Researcher: This site mixes exposed hydrophobic side chains with arginines and open backbone groups, so a binder has to cover greasy surface while satisfying the polar groups beside it. The target is an aminotransferase class III-fold pyridoxal phosphate-dependent enzyme from a Gammaproteobacteria bacterium, possibly just one domain, and the binder is a nanobody.

Target: MFERTLEIEPIFQEKIHSLKGENQIIDIRNIGLMGAVHFGSNGKTATEMSSSVFKHCYENDVLVRFSGEFIVLSPALIVQEEEIDRIIETIREGIQANS

Starting nanobody: EVQLQASGGGFVQPGGSLRLSCAASGALSDFGVMGWFRQAPGKEREFVSAIYWDPYGYHYYADSVKGRFTISRDNSKNTVYLQMNSLRAEDTATYYCAWLDLLSPGDDFDYWGQGTQVTVSS

In silico complex, binder last:
Amino acid sequence: MFERTLEIEPIFQEKIHSLKGENQIIDIRNIGLMGAVHFGSNGKTATEMSSSVFKHCYENDVLVRFSGEFIVLSPALIVQEEEIDRIIETIREGIQANS
Amino acid sequence: EVQLQASGGGFVQPGGSLRLSCAASGALSDFGVMGWFRQAPGKEREFVSAIYWDPYGYHYYADSVKGRFTISRDNSKNTVYLQMNSLRAEDTATYYCAWLDLLSPGDDFDYWGQGTQVTVSS
Repeated sequence: MFERTLEIEPIFQEKIHSLKGENQIIDIRNIGLMGAVHFGSNGKTATEMSSSVFKHCYENDVLVRFSGEFIVLSPALIVQEEEIDRIIETIREGIQANS
Repeated sequence: EVQLQASGGGFVQPGGSLRLSCAASGALSDFGVMGWFRQAPGKEREFVSAIYWDPYGYHYYADSVKGRFTISRDNSKNTVYLQMNSLRAEDTATYYCAWLDLLSPGDDFDYWGQGTQVTVSS
């Protein structure tokens, strides 16, 4: 498990940062397999965007967390590479649906 | 604000064991990482181990310590431990604990404890 986590970290970093440029995103960060997407305000407030993206993910069976202006991904949610793709694309869809 | 206190260092023979503690004051969020780092004289500080503060407590080790060191936490005491087994001379260093909140600005650990000395010598 620990060695597999290290092998997928570069993949996770690439894919979470691929969200750069989506609406209202002002920063993206990761520490290993824990990542955060930080929203600013544009039409919707940052908190309205983060909570709407969380709701979209939940409705599509993607478990993420949100806190204030952030959507947060944790290592417990990322066990395989294909799950990274699904999680990231569901977040992208949630941003676009709430833009 | 988070304040950290590292302790438990000492002198030990090669092959021996020590357990370090890092006690935190203040609230630790679920969106952070507690890390152990070490610095030997004349060398740069290097990563040793880290534990996520999420409910699952995922953790990582530097290659140089895998299989010998174990990181754990005790949420009731707001404390992280580093169990160091099969110690070697190259493990001699000052050990530091540090906290990074993923949701705080910056790209480096925000809070650092004072170090505790580990000396492994015949």

Modeller: The structures, and every verdict on whether a mutation strengthens, weakens or maintains binding, are computed rather than measured. Numbering runs sequentially along each chain, without an antibody scheme. The template is the best design so far.

Researcher: What does L103N do in CDR3?

Modeller: It scores below the starting design. Leucine rests against target F70, while the asparagine variant cannot be placed reliably. A polar amide is probably a poor substitute for hydrocarbon beside that ring.

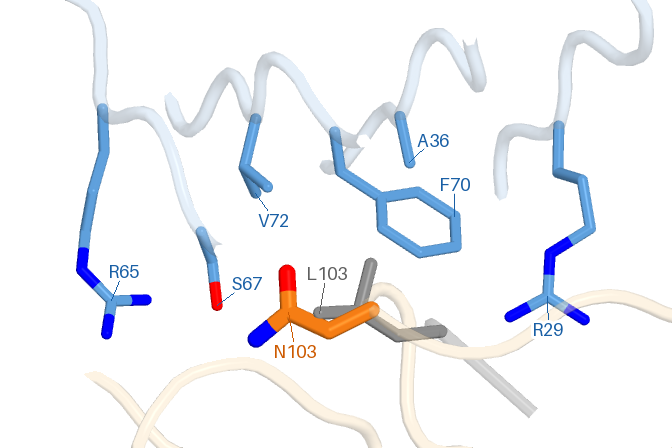
L103N near target R65, F70 and V72, with the old side chain gray, the new one orange and target residues blue. Dashes in these pictures mark polar contacts in a single prediction; some don't hold up in repeat predictions, and the text doesn't count them.

Researcher: And Y58I in CDR2 with D107G in CDR3?

Modeller: The pair comes out about level, so the template stays. Binder Y58 lies against target M1, P75 and A76, and D107 has no consistent partner. The variant's pose is uncertain, so contacts cannot explain the tie.

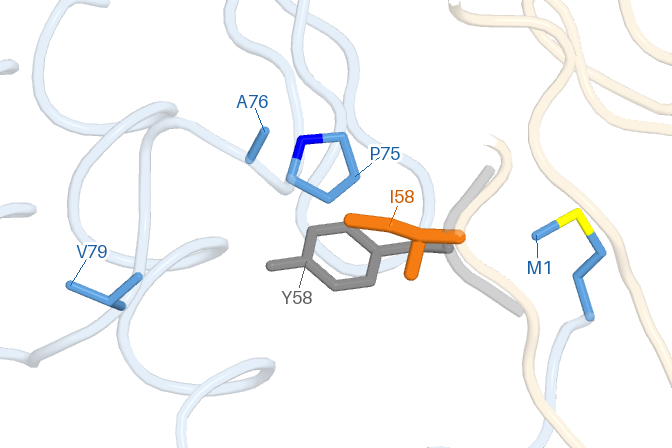
Y58I beside target M1, P75, A76 and V79.

Researcher: What about D107G with its neighbour G106N?

Modeller: This is a better predicted binder and becomes the template. Both new residues only graze target R29, but binder P105 gains a backbone hydrogen bond to it, while L103 reaches target V72 and F109 reaches target I31. Binder Y58 loses target M1, and L102 loses target I31. The loop may settle differently, though neither mutation can be credited alone.

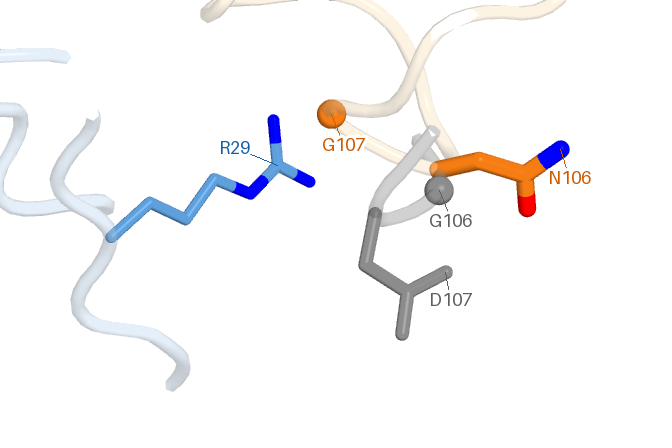
G106N and D107G beside target R29.

Researcher: How does L103F fare?

Modeller: It falls far behind in the prediction. Leucine contacts target F70 and V72, and no dependable pose emerges with phenylalanine. Both are hydrophobic, so the rigid ring's size or shape may be the trouble.

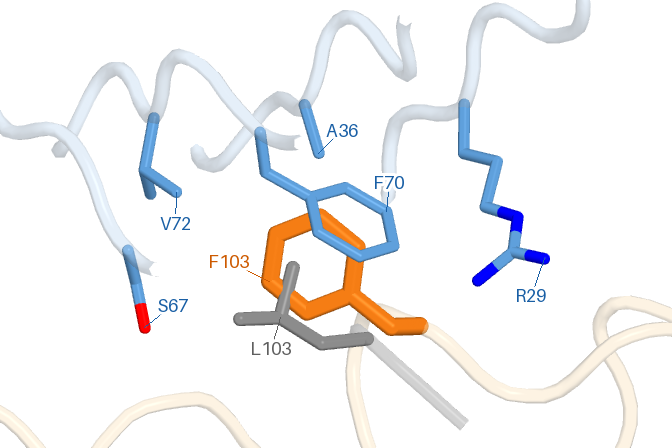
L103F, overlaid on the earlier design's pose, near target S67, F70 and V72.

Researcher: What about V33E in CDR1 with Y58N?

Modeller: That variant scores below the template. Binder V33 covers target I31 and Y58 covers target P75, but where their replacements sit is unclear. Both mutations put polar groups where nonpolar contacts were, and either could be responsible.

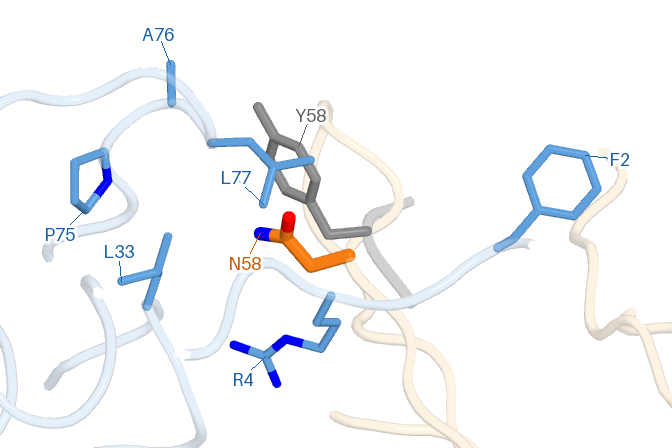
Y58N near target F2, R4, P75 and A76.

Researcher: And D30Q in CDR1?

Modeller: It scores about the same and is not kept. The salt bridge to target R65 becomes a hydrogen bond, suggesting that a neutral polar partner can serve this arginine too.

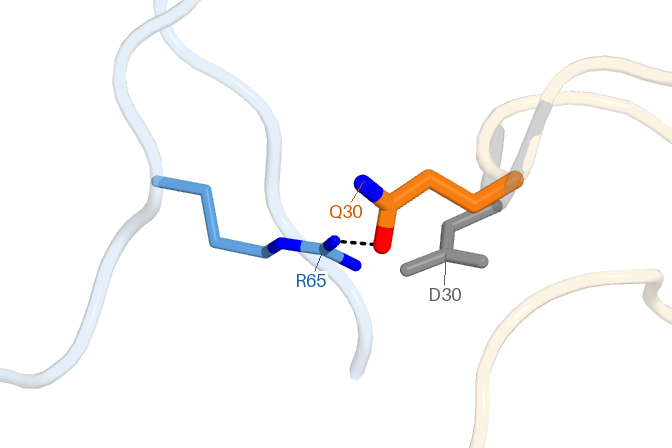
D30Q beside target R65.

Researcher: What happens with L100G in CDR3?

Modeller: It comes out far ahead in the prediction and is carried forward. Leucine and glycine alike only brush target I31. Elsewhere, binder F47, Y52 and Y56 gain contacts with target L6, L33 and F2 respectively, while L103 loses target V72. Removing a bulky side chain that contributes little may let the nanobody seat better, or glycine may free the loop to bend.

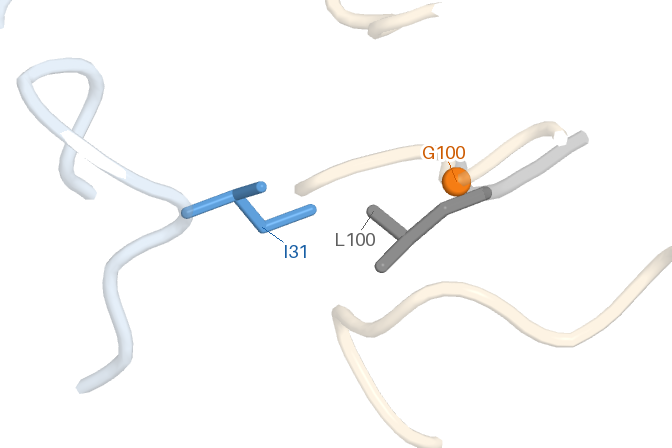
L100G beside target I31.

Researcher: What does L103Y do on this template?

Modeller: It makes a far poorer predicted binder. Leucine sits against target F70, whereas tyrosine merely skims F70 and R29. Binder D30 loses its salt bridge, Y52 loses its hydrogen bond to target I31, and Y56 trades target F2 for A76. As with phenylalanine, a ring seems to fit badly here.

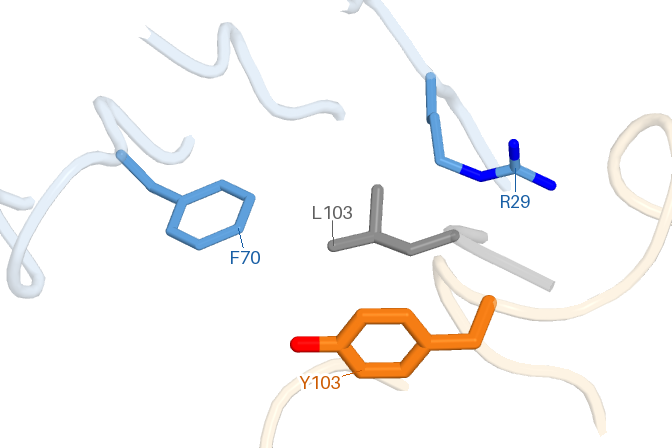
L103Y near target R29 and F70, with the old binder overlaid on the new pose.

Researcher: And Y52F in CDR2 with L103M?

Modeller: Together they score far below the template. Binder Y52 hydrogen-bonds to the backbone of target I31 and L33 and lies against L33, M34 and P75. Phenylalanine lacks its hydroxyl, and methionine replaces the branched leucine at target F70 with a flexible chain. Either could matter, and the variant has no trustworthy pose to consult.

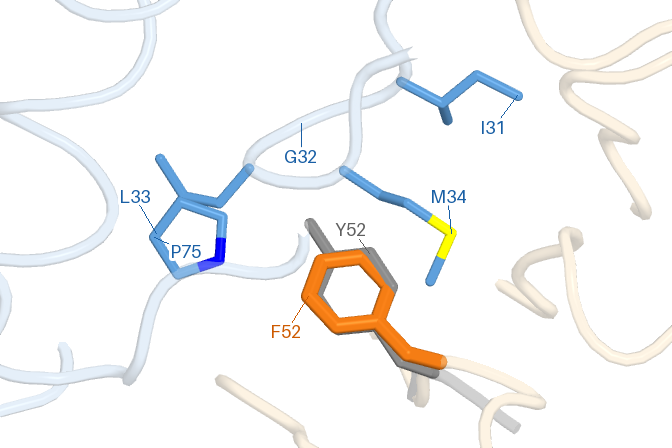
Y52F near target I31, G32, L33, M34 and P75.

Researcher: How about Y52E with Y58R?

Modeller: The prediction puts this pair far behind. Binder E52 keeps only target M34, losing both hydrogen bonds. R58 contacts target L33 and P75 and bonds to the P75 backbone, but gives up F2, R4 and A76. Binder F47, Y56 and H59 also lose contacts near the target's N-terminus. Charged groups probably suit this largely nonpolar patch poorly.

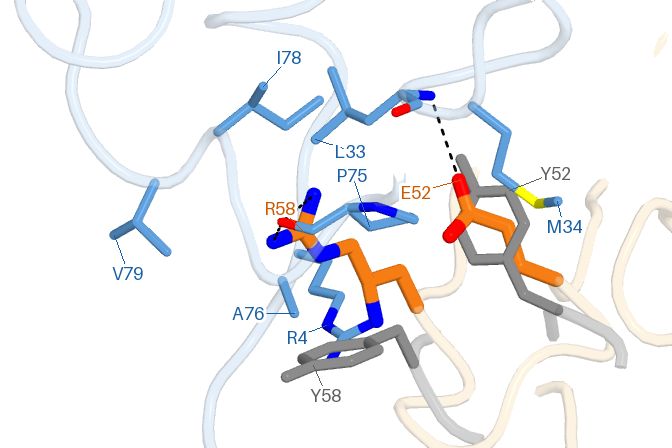
Y58R and Y52E near target R4, L33, M34 and P75.

Researcher: What about Y58I with F109Y in CDR3?

Modeller: This variant scores above the template and replaces it. Binder I58 keeps the tyrosine's contacts with target F2, R4, P75 and A76, and Y109 stays on target I31. The gains are nearby, where binder D54, Y56 and Y60 reach target P75, A76 and R4 respectively. A smaller residue at 58 may let its neighbours approach, but its effect cannot be separated from that of F109Y.

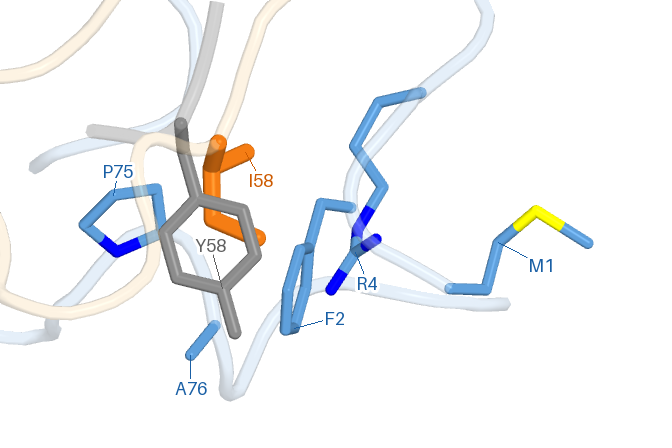
Y58I among target M1, F2, R4, P75 and A76.

Researcher: And V33M with I58D?

Modeller: The result is a much poorer predicted binder. Binder M33 still touches target I31. D58 gains a salt bridge to target R4 and a hydrogen bond to the F2 backbone, but leaves P75 and A76. Binder D54 also loses target P75, and Y52 its bond to target I31. The new polar bonds may not repay the lost packing, though the longer methionine could also contribute.

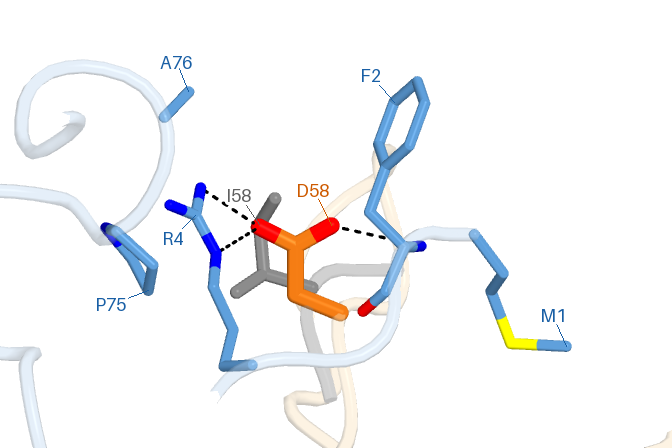
I58D among target M1, F2, R4, P75 and A76.

Researcher: What do S104R and G107D do in CDR3?

Modeller: They come out far behind in the prediction. Binder R104 keeps the backbone hydrogen bond to target R29. D107 presses against that arginine, which glycine only grazes, and binder P105 loses its bond to it. Despite the favourable charge, aspartate may distort the loop, or the added arginine may repel target R29.

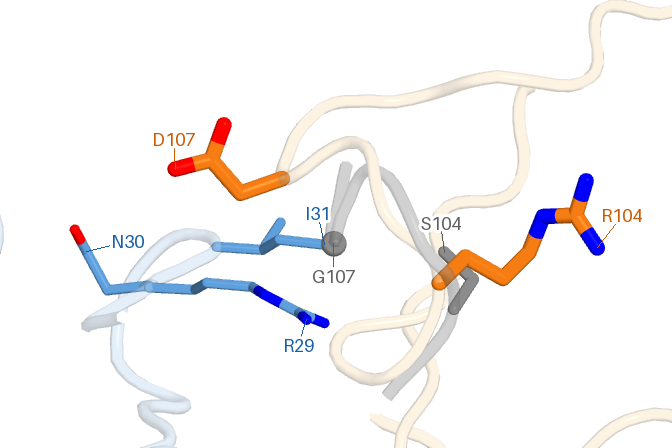
G107D and S104R near target R29, N30 and I31.

Researcher: How does D30G compare?

Modeller: It scores below the template. The salt bridge disappears, and glycine makes only glancing contact with target M34 and R65, although binder Y60 gains a hydrogen bond to target E9. Since glutamine is tolerated, the likely cost is leaving R65 without this polar partner.

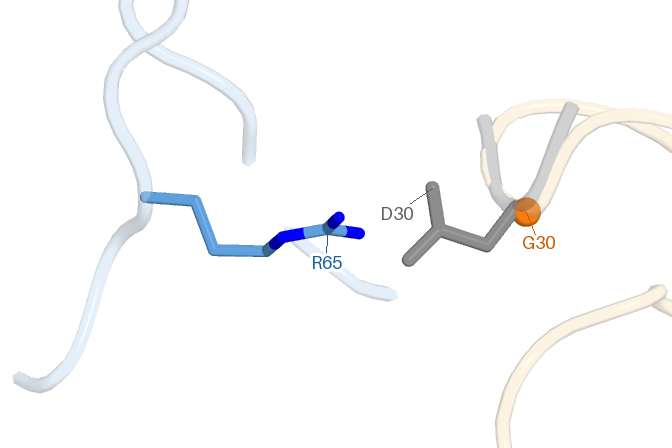
D30G beside target R65.

Researcher: And I58Y with L103G?

Modeller: This is a far poorer predicted binder, with no reliable placement. Tyrosine returns where isoleucine meets target F2, R4, P75 and A76, and glycine removes the side chain covering target F70. Earlier templates accommodate Y58, which casts suspicion on L103G without isolating it.

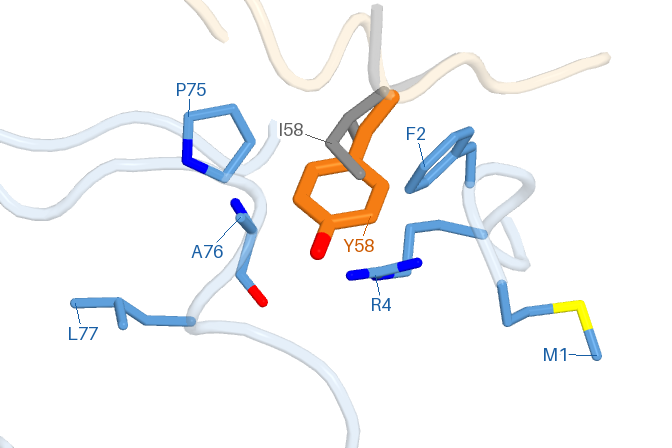
I58Y, overlaid on the earlier design's pose, near target F2, R4, P75 and A76.

Researcher: What about Y52E with L102K in CDR3?

Modeller: It scores far below the template. Binder L102 nestles among target R29, N30, I31, M34, G35 and A36, with its backbone bonded to R29, while Y52 bonds to the adjacent target backbone. The variant's pose is unresolved, but burying charges at either position would plausibly be costly.

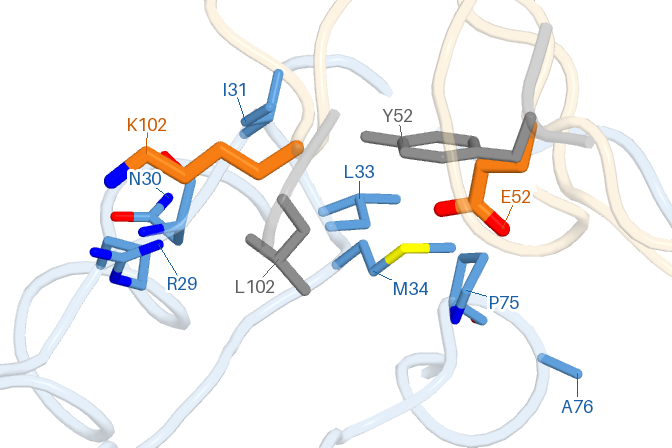
L102K and Y52E, overlaid on the earlier design's pose, near target R29, I31, L33 and M34.

Researcher: Which design is best overall?

Modeller: The one carrying Y58I, L100G, G106N, D107G and F109Y. It is a far better predicted binder than the start, and its interface is modelled with confidence.

Final nanobody: EVQLQASGGGFVQPGGSLRLSCAASGALSDFGVMGWFRQAPGKEREFVSAIYWDPYGIHYYADSVKGRFTISRDNSKNTVYLQMNSLRAEDTATYYCAWGDLLSPNGDYDYWGQGTQVTVSS

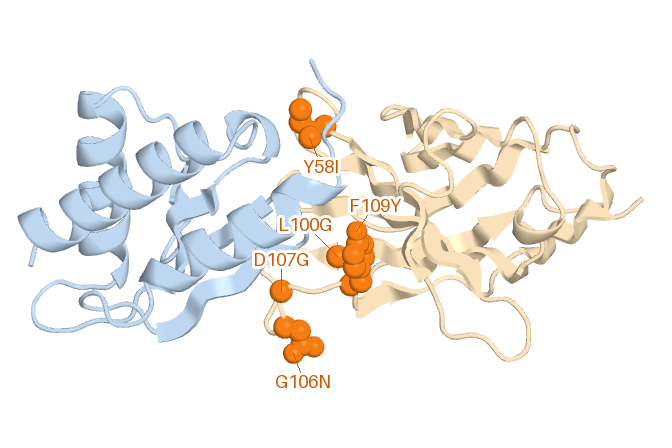
The final complex, with the target pale blue, the binder pale orange and side chains that differ from the start as orange spheres.

Researcher: What does this target want from a binder?

Modeller: The predictions favour hydrophobic cover combined with backbone hydrogen bonds. Binder Y52 supplies both around target I31 to M34, L102 fills the neighbouring surface, and the backbones of L102, S104 and P105 hold target R29. Leucine is preferred at 103, against target F70, and a polar partner such as aspartate or glutamine at 30, facing target R65. Isoleucine or tyrosine suits 58, and glycine suits 100 and apparently 107. Binder F31 and H59 add contacts but are untested.

The predictions disfavour an aromatic ring or asparagine at 103, and glycine at 30. Variants with charges at 33, 52, 58, 102 or 104 also fall behind, though always alongside a second mutation, so those warnings are less certain.